Reading substitutions in a minibinder against a bacterial CbrC family protein

A tryptophan sits in one of the loops of the target, a bacterial CbrC family protein, at a site made mostly of loops with a few strand residues among them. The binder is a 66-residue minibinder that meets this site with two helices. All structures and outcomes here are computed predictions, and none has been tested by experiment.

Target sequence: MSDTPKGPVAFRYNAAAYDSGIIRREEGVCDVCGRPREWFYTGAVYCAGPAPHVCAECLHSGEAARKFDATFVTRGSRLVTDPAKADELYHRTPGYPSWQGDFFPYCCDDYCTFLGDVGTEELEAMGIADTVFADYEERGGNPHVREVLQAVGETAGYLFRCLHCGAYHLYVDRE

Starting binder: SERERREILARKALSRAIRQAEDLADFLKKKNGGAPELTPADAQLVMTNLRKSHARQLHLALEAML

Predicted structure:
Amino acid sequence: MSDTPKGPVAFRYNAAAYDSGIIRREEGVCDVCGRPREWFYTGAVYCAGPAPHVCAECLHSGEAARKFDATFVTRGSRLVTDPAKADELYHRTPGYPSWQGDFFPYCCDDYCTFLGDVGTEELEAMGIADTVFADYEERGGNPHVREVLQAVGETAGYLFRCLHCGAYHLYVDRE
Amino acid sequence: SERERREILARKALSRAIRQAEDLADFLKKKNGGAPELTPADAQLVMTNLRKSHARQLHLALEAML
Repeated sequence: MSDTPKGPVAFRYNAAAYDSGIIRREEGVCDVCGRPREWFYTGAVYCAGPAPHVCAECLHSGEAARKFDATFVTRGSRLVTDPAKADELYHRTPGYPSWQGDFFPYCCDDYCTFLGDVGTEELEAMGIADTVFADYEERGGNPHVREVLQAVGETAGYLFRCLHCGAYHLYVDRE
Repeated sequence: SERERREILARKALSRAIRQAEDLADFLKKKNGGAPELTPADAQLVMTNLRKSHARQLHLALEAML
């Protein structure tokens, strides 16, 4: 029911872009459009030259990717085969910080949207821990993870939600 | 403790910077037709990016300690 996104654009595969700080309020001139802007991407830029200072609007529109032949995320599930979805993920989605590189899991023939860093405490406070860990284990995850998972910790969780069925999915990495 | 959390965030910032540098190196090798090694110019770019990425990730990680 809420709410306009916190910034100028909403990212399909990263609902936490503003809350996580990967898109941050900062006054500057965008290297892509050349205009004064107020929201900038703070994550990795994969291109064959010095990384441009990319505003949220130019990331979202794909102009940053086109102008600099750039991508912004490490990887999405190989189960997603639609090239339009891959194009949106790799060229128009901000990544998220992680120990081993970001990953966007599969559900319902699509990538899921990133909701933020979590541990077991956060998942329990949300009332979804049993469901999320059952799903994680069904996808081949180690059941011991529930005992050690922390939003800020050596074993870290990244919460996702399916854009179609609403199911929550957990990606985990460790130092 | 606050000290322990700060140490984890600092280690994560370094780990993320190293991972991003490795991913950039792989990206550049693909752009060079799958070459097994980086050109000298590309190697210099990766090292420059690593230094900048580490500083940025550390600042972001420590700011999140609020």

That tryptophan is W99. In the starting design, the binder's first helix runs past the target's V152, W99 and Y46, with binder residues R11, K12 and S15 gathered around the tryptophan. The second helix reaches the target's G49, T42 and R24. Every substitution is in the binder, and each variant is made from, and compared with, the best design so far.

Would you expect Q20W/R56S to help the binder engage the target? No, it is predicted to hinder engagement. In the first helix, Q20 touches the target's A44, and tryptophan adds contact with Y46 and a hydrogen bond to the backbone of V45. In the second, serine gives up the contact R56 makes with the target's T42, and the salt bridge from binder E63 to target R24 also goes. The losses may outweigh the gains, but neither substitution can be blamed separately. The starting design stays.

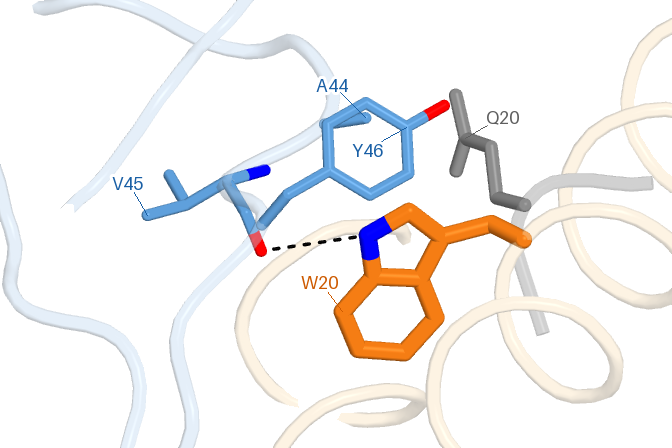
Q20W beside the target's A44, V45 and Y46, with the old side chain gray, the new one orange and target residues blue. These views use one predicted model apiece and draw its polar contacts as dashes; the discussion ignores those that don't recur across predictions.

Is Q20F a gain or a loss for binding? A predicted gain. Phenylalanine keeps the contact with the target's A44 and reaches Y46, plausibly because a nonpolar ring suits a methyl group and a neighboring aromatic ring. The binder's L45 and N49 also settle against the target's P50, and N49 hydrogen-bonds to the backbone of target G49, so the benefit may not all be local. Q20F is carried forward.

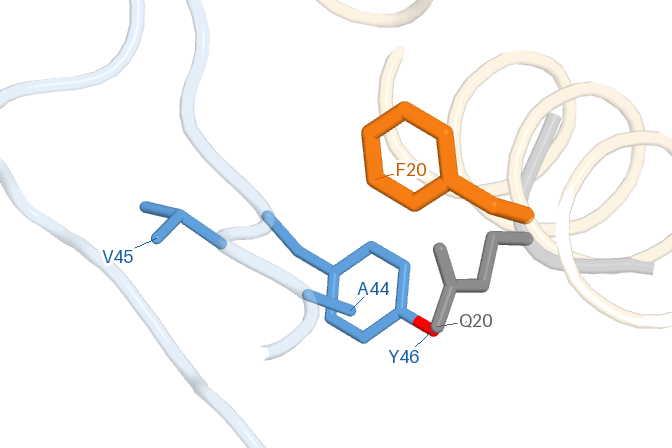
Q20F with the target's A44, V45 and Y46.

Is R16S/N49E worth synthesizing if the goal is tighter binding? Yes, the predicted gain is large. In the first helix, R16 rests on the target's P97, whereas serine only grazes P97 and S98. In the second, glutamate keeps asparagine's contact with target P50 and its hydrogen bond to the A51 backbone, but drops the bond to G49. Binder D23 and L60 newly reach the target's T74 and T42, respectively. The substituted residues themselves touch less, so their contacts do not explain the gain. Both join Q20F in the best design so far.

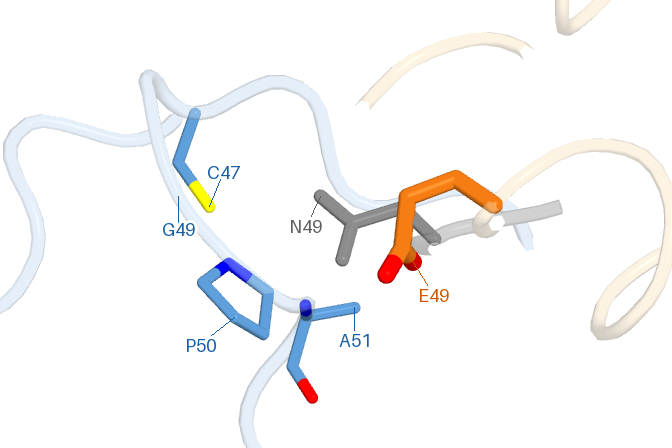
N49E with the target's C47, G49, P50 and A51.

Is S15A/E49N expected to increase affinity? No, a large decrease is expected. Alanine still touches the target's W99 but lacks the hydroxyl with which S15 bonds to its backbone. Asparagine regains the hydrogen bond to target G49, and binder K52 adds one to the backbone of target A51. This pair cannot show which substitution costs more, and it is dropped.

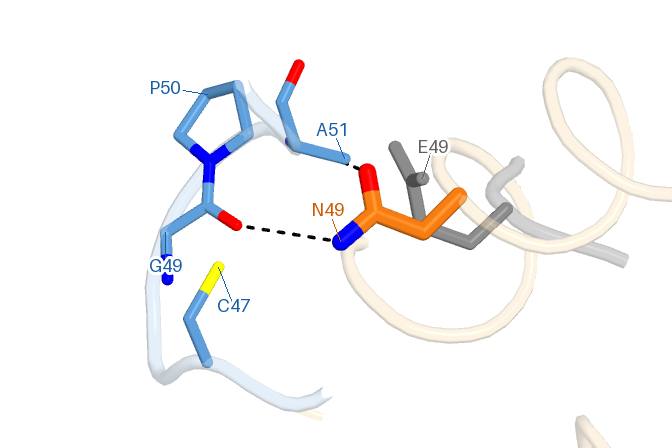
E49N with the target's C47, G49, P50 and A51.

Does S16E compromise binding? Yes, predicted binding is severely compromised. S16 sits lightly beside the target's P97 and S98, and with glutamate there the binder cannot be placed reliably. A longer, negatively charged side chain may be unwelcome by this loop, though there are no dependable contacts to show why. S16 stays.

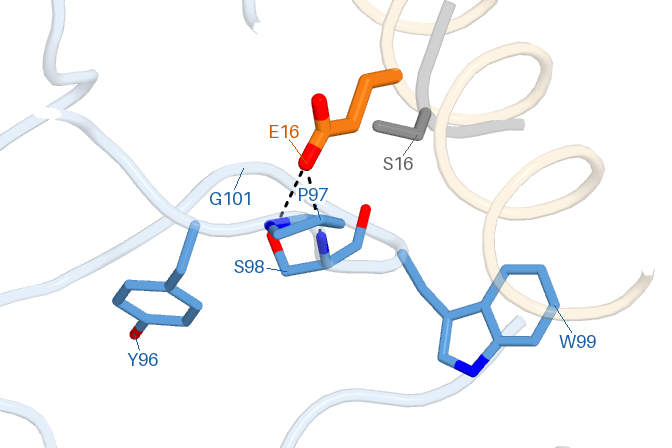
S16E with the target's Y96, P97, S98, W99 and G101.

Is S16E/N32D likely to be harmful to binding? Yes, it is predicted to be very harmful. N32, in the first helix, has no lasting contact with the target, and making it aspartate does not rescue the variant, whose placement is again uncertain. S16E alone suffices for such a loss, so little is learned about N32D.

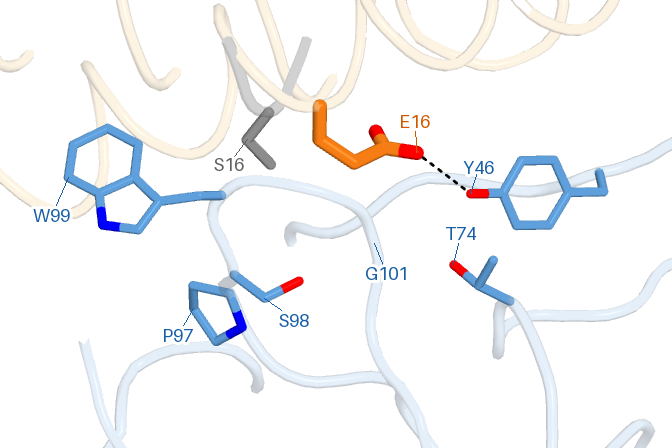
S16E with the target's Y46, T74, P97, S98, W99 and G101.

Would you expect E49N by itself to help engagement? No, it should hinder it greatly, according to the prediction. Asparagine adds a hydrogen bond to the target's G49 and closer contact with A51. Farther along the helix, however, binder L60 leaves target T42 and binder E63 loses its salt bridge to R24. Glutamate may seat the whole second helix better, although the local contacts do not reveal how. This variant isolates E49 as important, and it is kept.

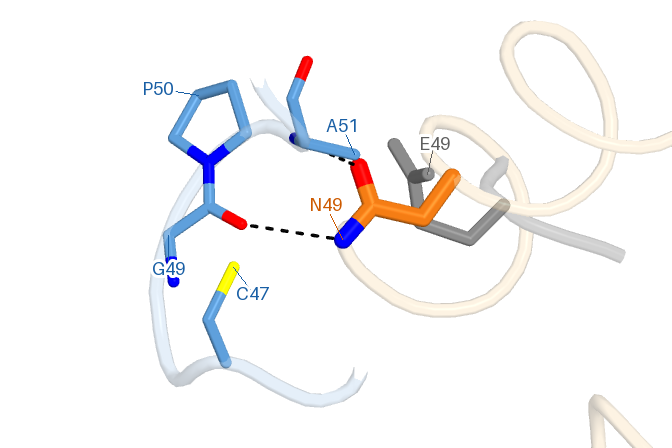
E49N with the target's C47, G49, P50 and A51.

Is S16E/R56Y a gain or a loss for binding? A large predicted loss. Here the glutamate can be located, and it lies close to the target's D102. Repulsion between the two acids would also fit the other S16E results. Tyrosine fails to hold the contact R56 makes with target T42, and binder L60 comes away from both T42 and R24, but the separate cost of R56Y is unknown. Neither is kept.

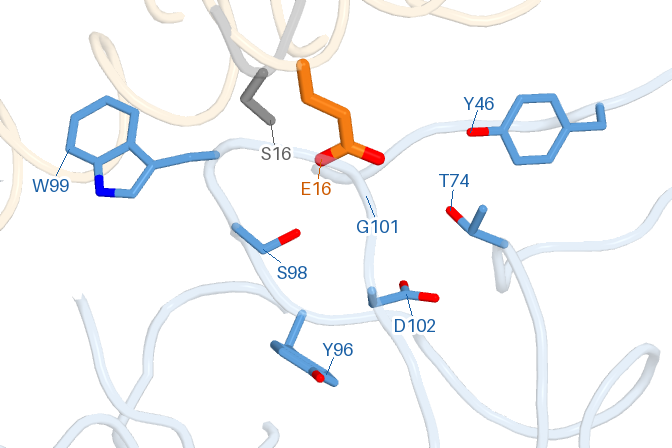
S16E with the target's Y46, T74, Y96, S98, W99, G101 and D102.

Is S15A/F20Q worth making for tighter binding? No, it is predicted to bind worse. Alanine loses the hydrogen bond to the target's W99 and hardly meets that residue. Glutamine trades phenylalanine's contact with target Y46 for contact and a backbone hydrogen bond with V45. Binder L24 also leaves Y46, and binder R19 moves its backbone bond from target Q100 to W99. Either substitution could contribute, and the best design so far stands.

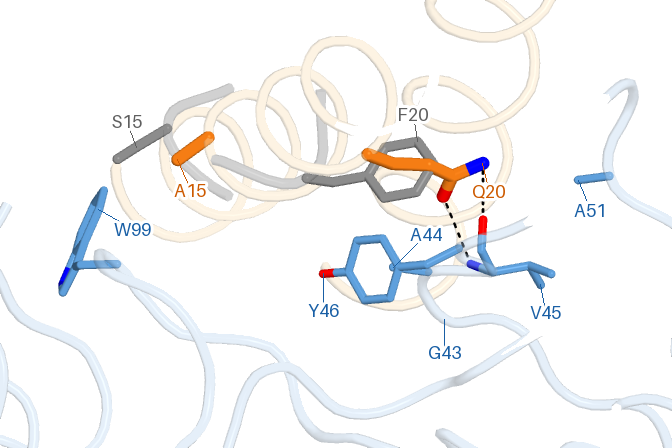
F20Q and S15A with the target's G43, A44, V45, Y46, A51 and W99.

Is E49N/K52R expected to increase affinity? No, a large drop is expected. K52, in the second helix, only brushes the target's A51, while arginine hydrogen-bonds to its backbone. Asparagine again bonds to target G49 as well as A51. The added bonds evidently do not make up for removing E49, and both substitutions are set aside.

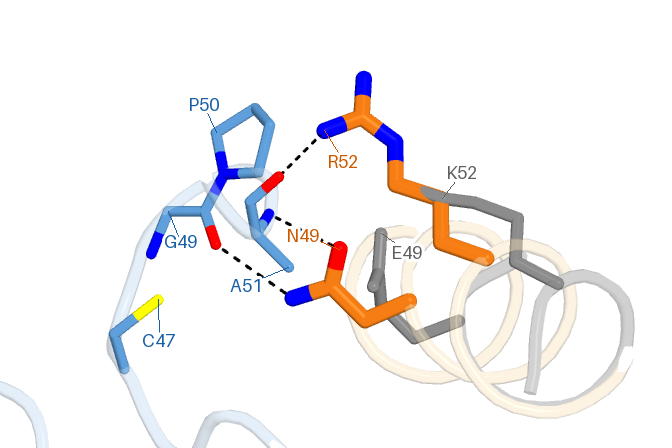
E49N and K52R with the target's C47, G49, P50 and A51.

Does F20Q alone compromise binding? No, predicted binding is about the same. Glutamine keeps the contact with the target's A44 and loses that with Y46. The ring that helped earlier thus seems dispensable once S16 and E49 are present. This also points toward S15A, alone or in combination, as the trouble in S15A/F20Q. With nothing gained, F20 stays.

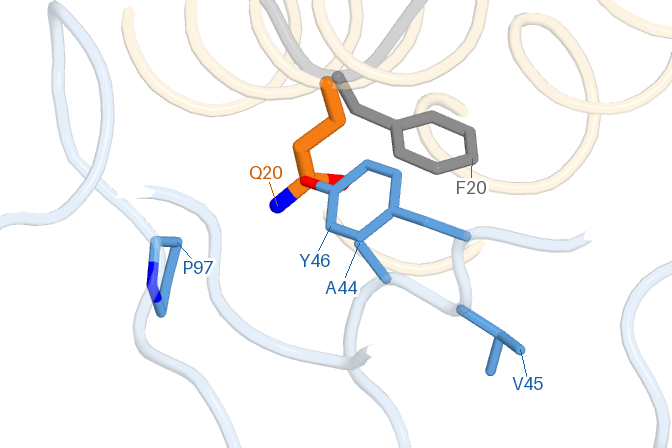
F20Q with the target's A44, V45, Y46 and P97.

Is S16E/F20Q likely to harm binding? Yes, the predicted harm is large. The starting contacts of these positions, around the target's P97 and Y46, give way to no trustworthy arrangement. Since F20Q alone is neutral, the glutamate is the likely cause. The pair is discarded.

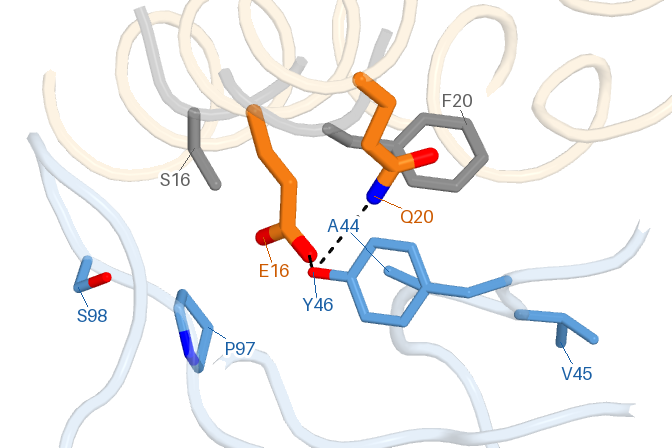
F20Q and S16E with the target's A44, V45, Y46, P97 and S98.

Would you expect K52V to help engagement? No, it is predicted to hinder it badly. Valine loses lysine's faint touch on the target's A51, the binder changes position, and its E49 and D23 leave the target's P50 and T74, respectively. So slight a contact hardly explains the loss. Valine's branched side chain is less suited to a helix, and lysine might also steady E49 a turn away, but both ideas are inferences. K52 stays.

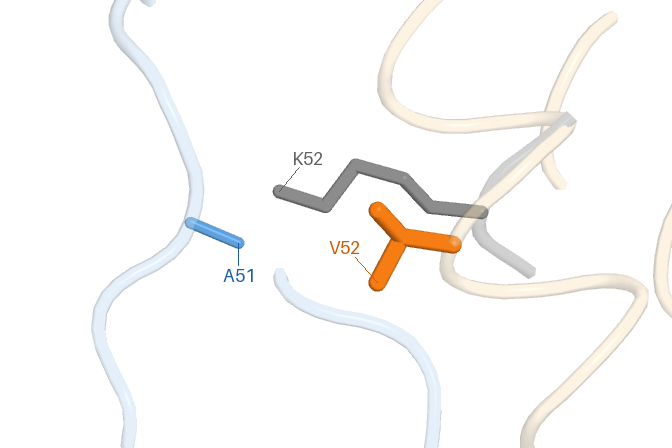
K52V with the target's A51.

Is S16E/T48D a gain or a loss for binding? A large loss, as modelled. T48, in the second helix, makes no stable target contact, and with both acids in place the binder has no dependable position. This matches S16E alone and leaves T48D unjudged. Neither is carried forward.

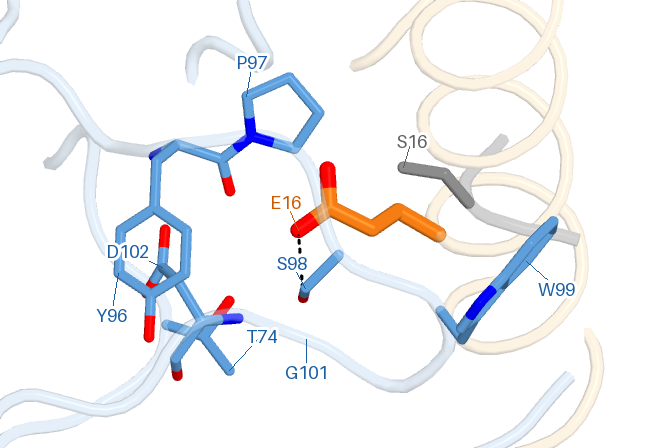
S16E with the target's T74, Y96, P97, S98, W99, G101 and D102.

Is R11M worth synthesizing for tighter binding? No, it is predicted to bind far worse. R11, in the first helix, lies against the target's W99 and forms salt bridges with E154 and E175. Methionine keeps the tryptophan contact but cannot pair with the acids. The binder slides, its L9 moving from target V152 to P97, and a new salt bridge from binder K12 to target D117 does not compensate. The positive charge appears to anchor this helix, and R11 is retained.

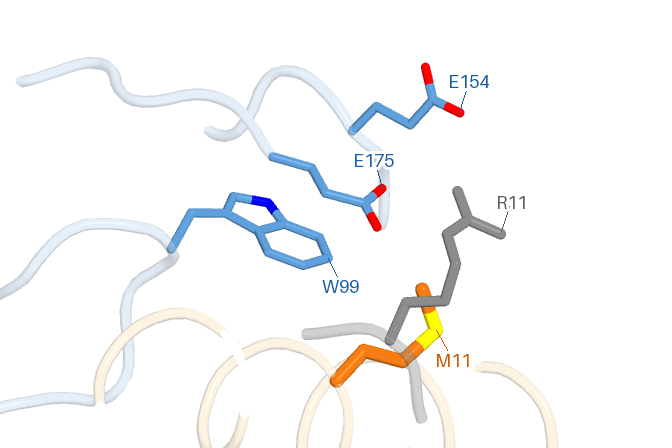
R11M with the target's W99, E154 and E175.

Is R5E/E63M expected to increase affinity? No, a steep decrease is expected. Early in the first helix, glutamate still touches the target's V152, as R5 does. Late in the second, methionine forfeits the salt bridge from E63 to target R24. The binder moves much as it does with R11M, and its R11 loses close contact with target E175. The broken bridge or a new negative charge near the target's acids could be responsible. Both are dropped.

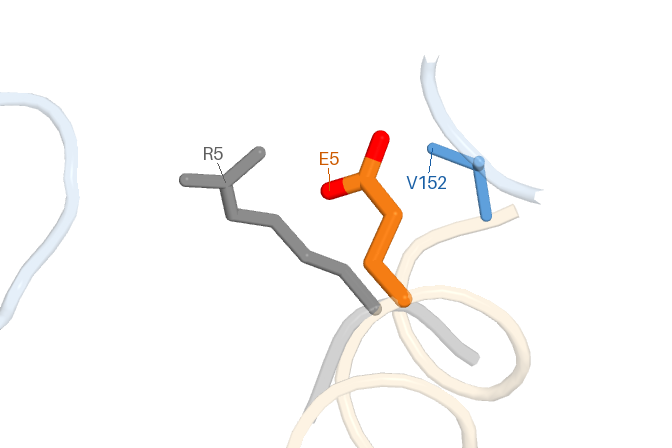
R5E with the target's V152, the old binder overlaid on the new pose.

Does F20E compromise binding? Yes, predicted binding is weaker. Glutamate keeps the target's A44 and bonds to the backbone of V45, but leaves Y46. The binder is displaced, with its S15 no longer resting against target W99 and its R19 losing the bond to the Q100 backbone. Because the similarly sized glutamine is tolerated, the negative charge is the likelier problem. F20 remains.

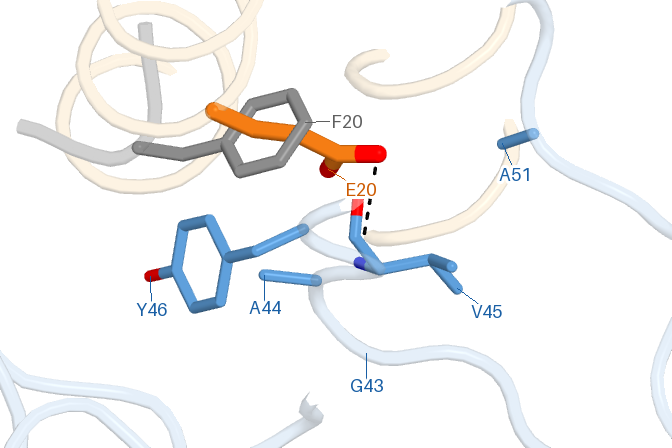
F20E with the target's G43, A44, V45, Y46 and A51.

Is R56K likely to be harmful to binding? No, it is predicted to be roughly neutral. Lysine keeps arginine's contact with the target's T42, suggesting that either long, flexible, basic side chain can serve. With no improvement, R56 stays.

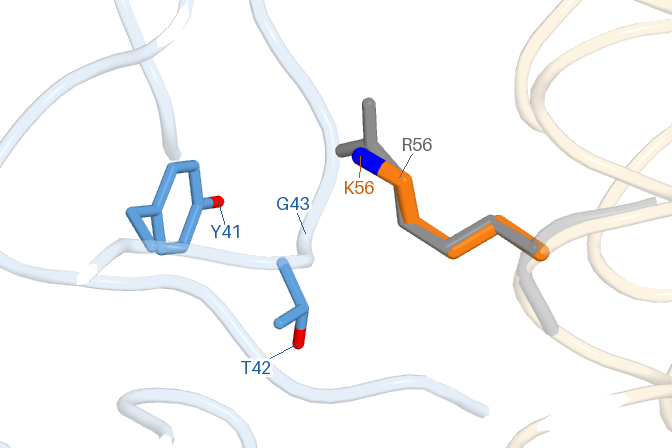
R56K with the target's Y41, T42 and G43.

The best design overall carries R16S/Q20F/N49E. It is predicted to bind far better than the start, and its interface is modelled with confidence.

Final binder: SERERREILARKALSSAIRFAEDLADFLKKKNGGAPELTPADAQLVMTELRKSHARQLHLALEAML

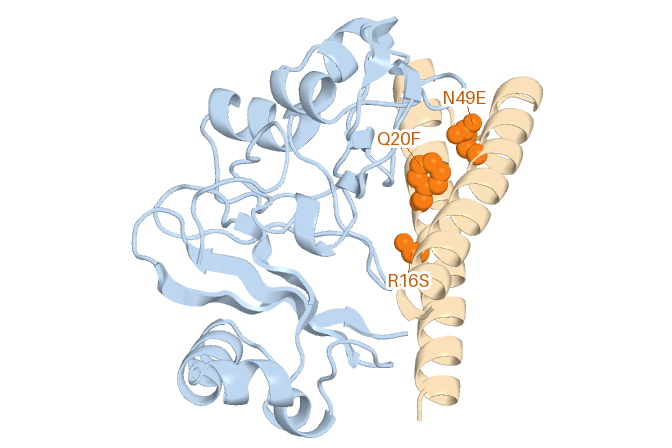
The whole final complex, with the target pale blue, the binder pale orange and the side chains that differ from the start shown as orange spheres.

Against this target, the predictions favor a first helix anchored by R11, whose positive charge meets the target's E154 and E175 beside W99. They favor serine at binder position 16 and, less directly, a hydroxyl at 15 for the W99 backbone. Position 20 suits phenylalanine against the target's A44 and Y46, though glutamine does about as well in the final design. The binder's I8, L9, L24, F27 and L28 supply nonpolar contact along the site but were never varied.

On the second helix, the predictions favor glutamate at 49 beside the target's P50 and A51, lysine at 52, and arginine or lysine at 56 against target T42. Keeping E63 paired with target R24 looks prudent, although it was never changed alone. They disfavor glutamate at 16, near the target's D102, as well as glutamate at 20, valine at 52 and an uncharged replacement for R11. Extra backbone hydrogen bonds are a poor guide here, since asparagine at 49 adds one and is still predicted to bind far worse than glutamate.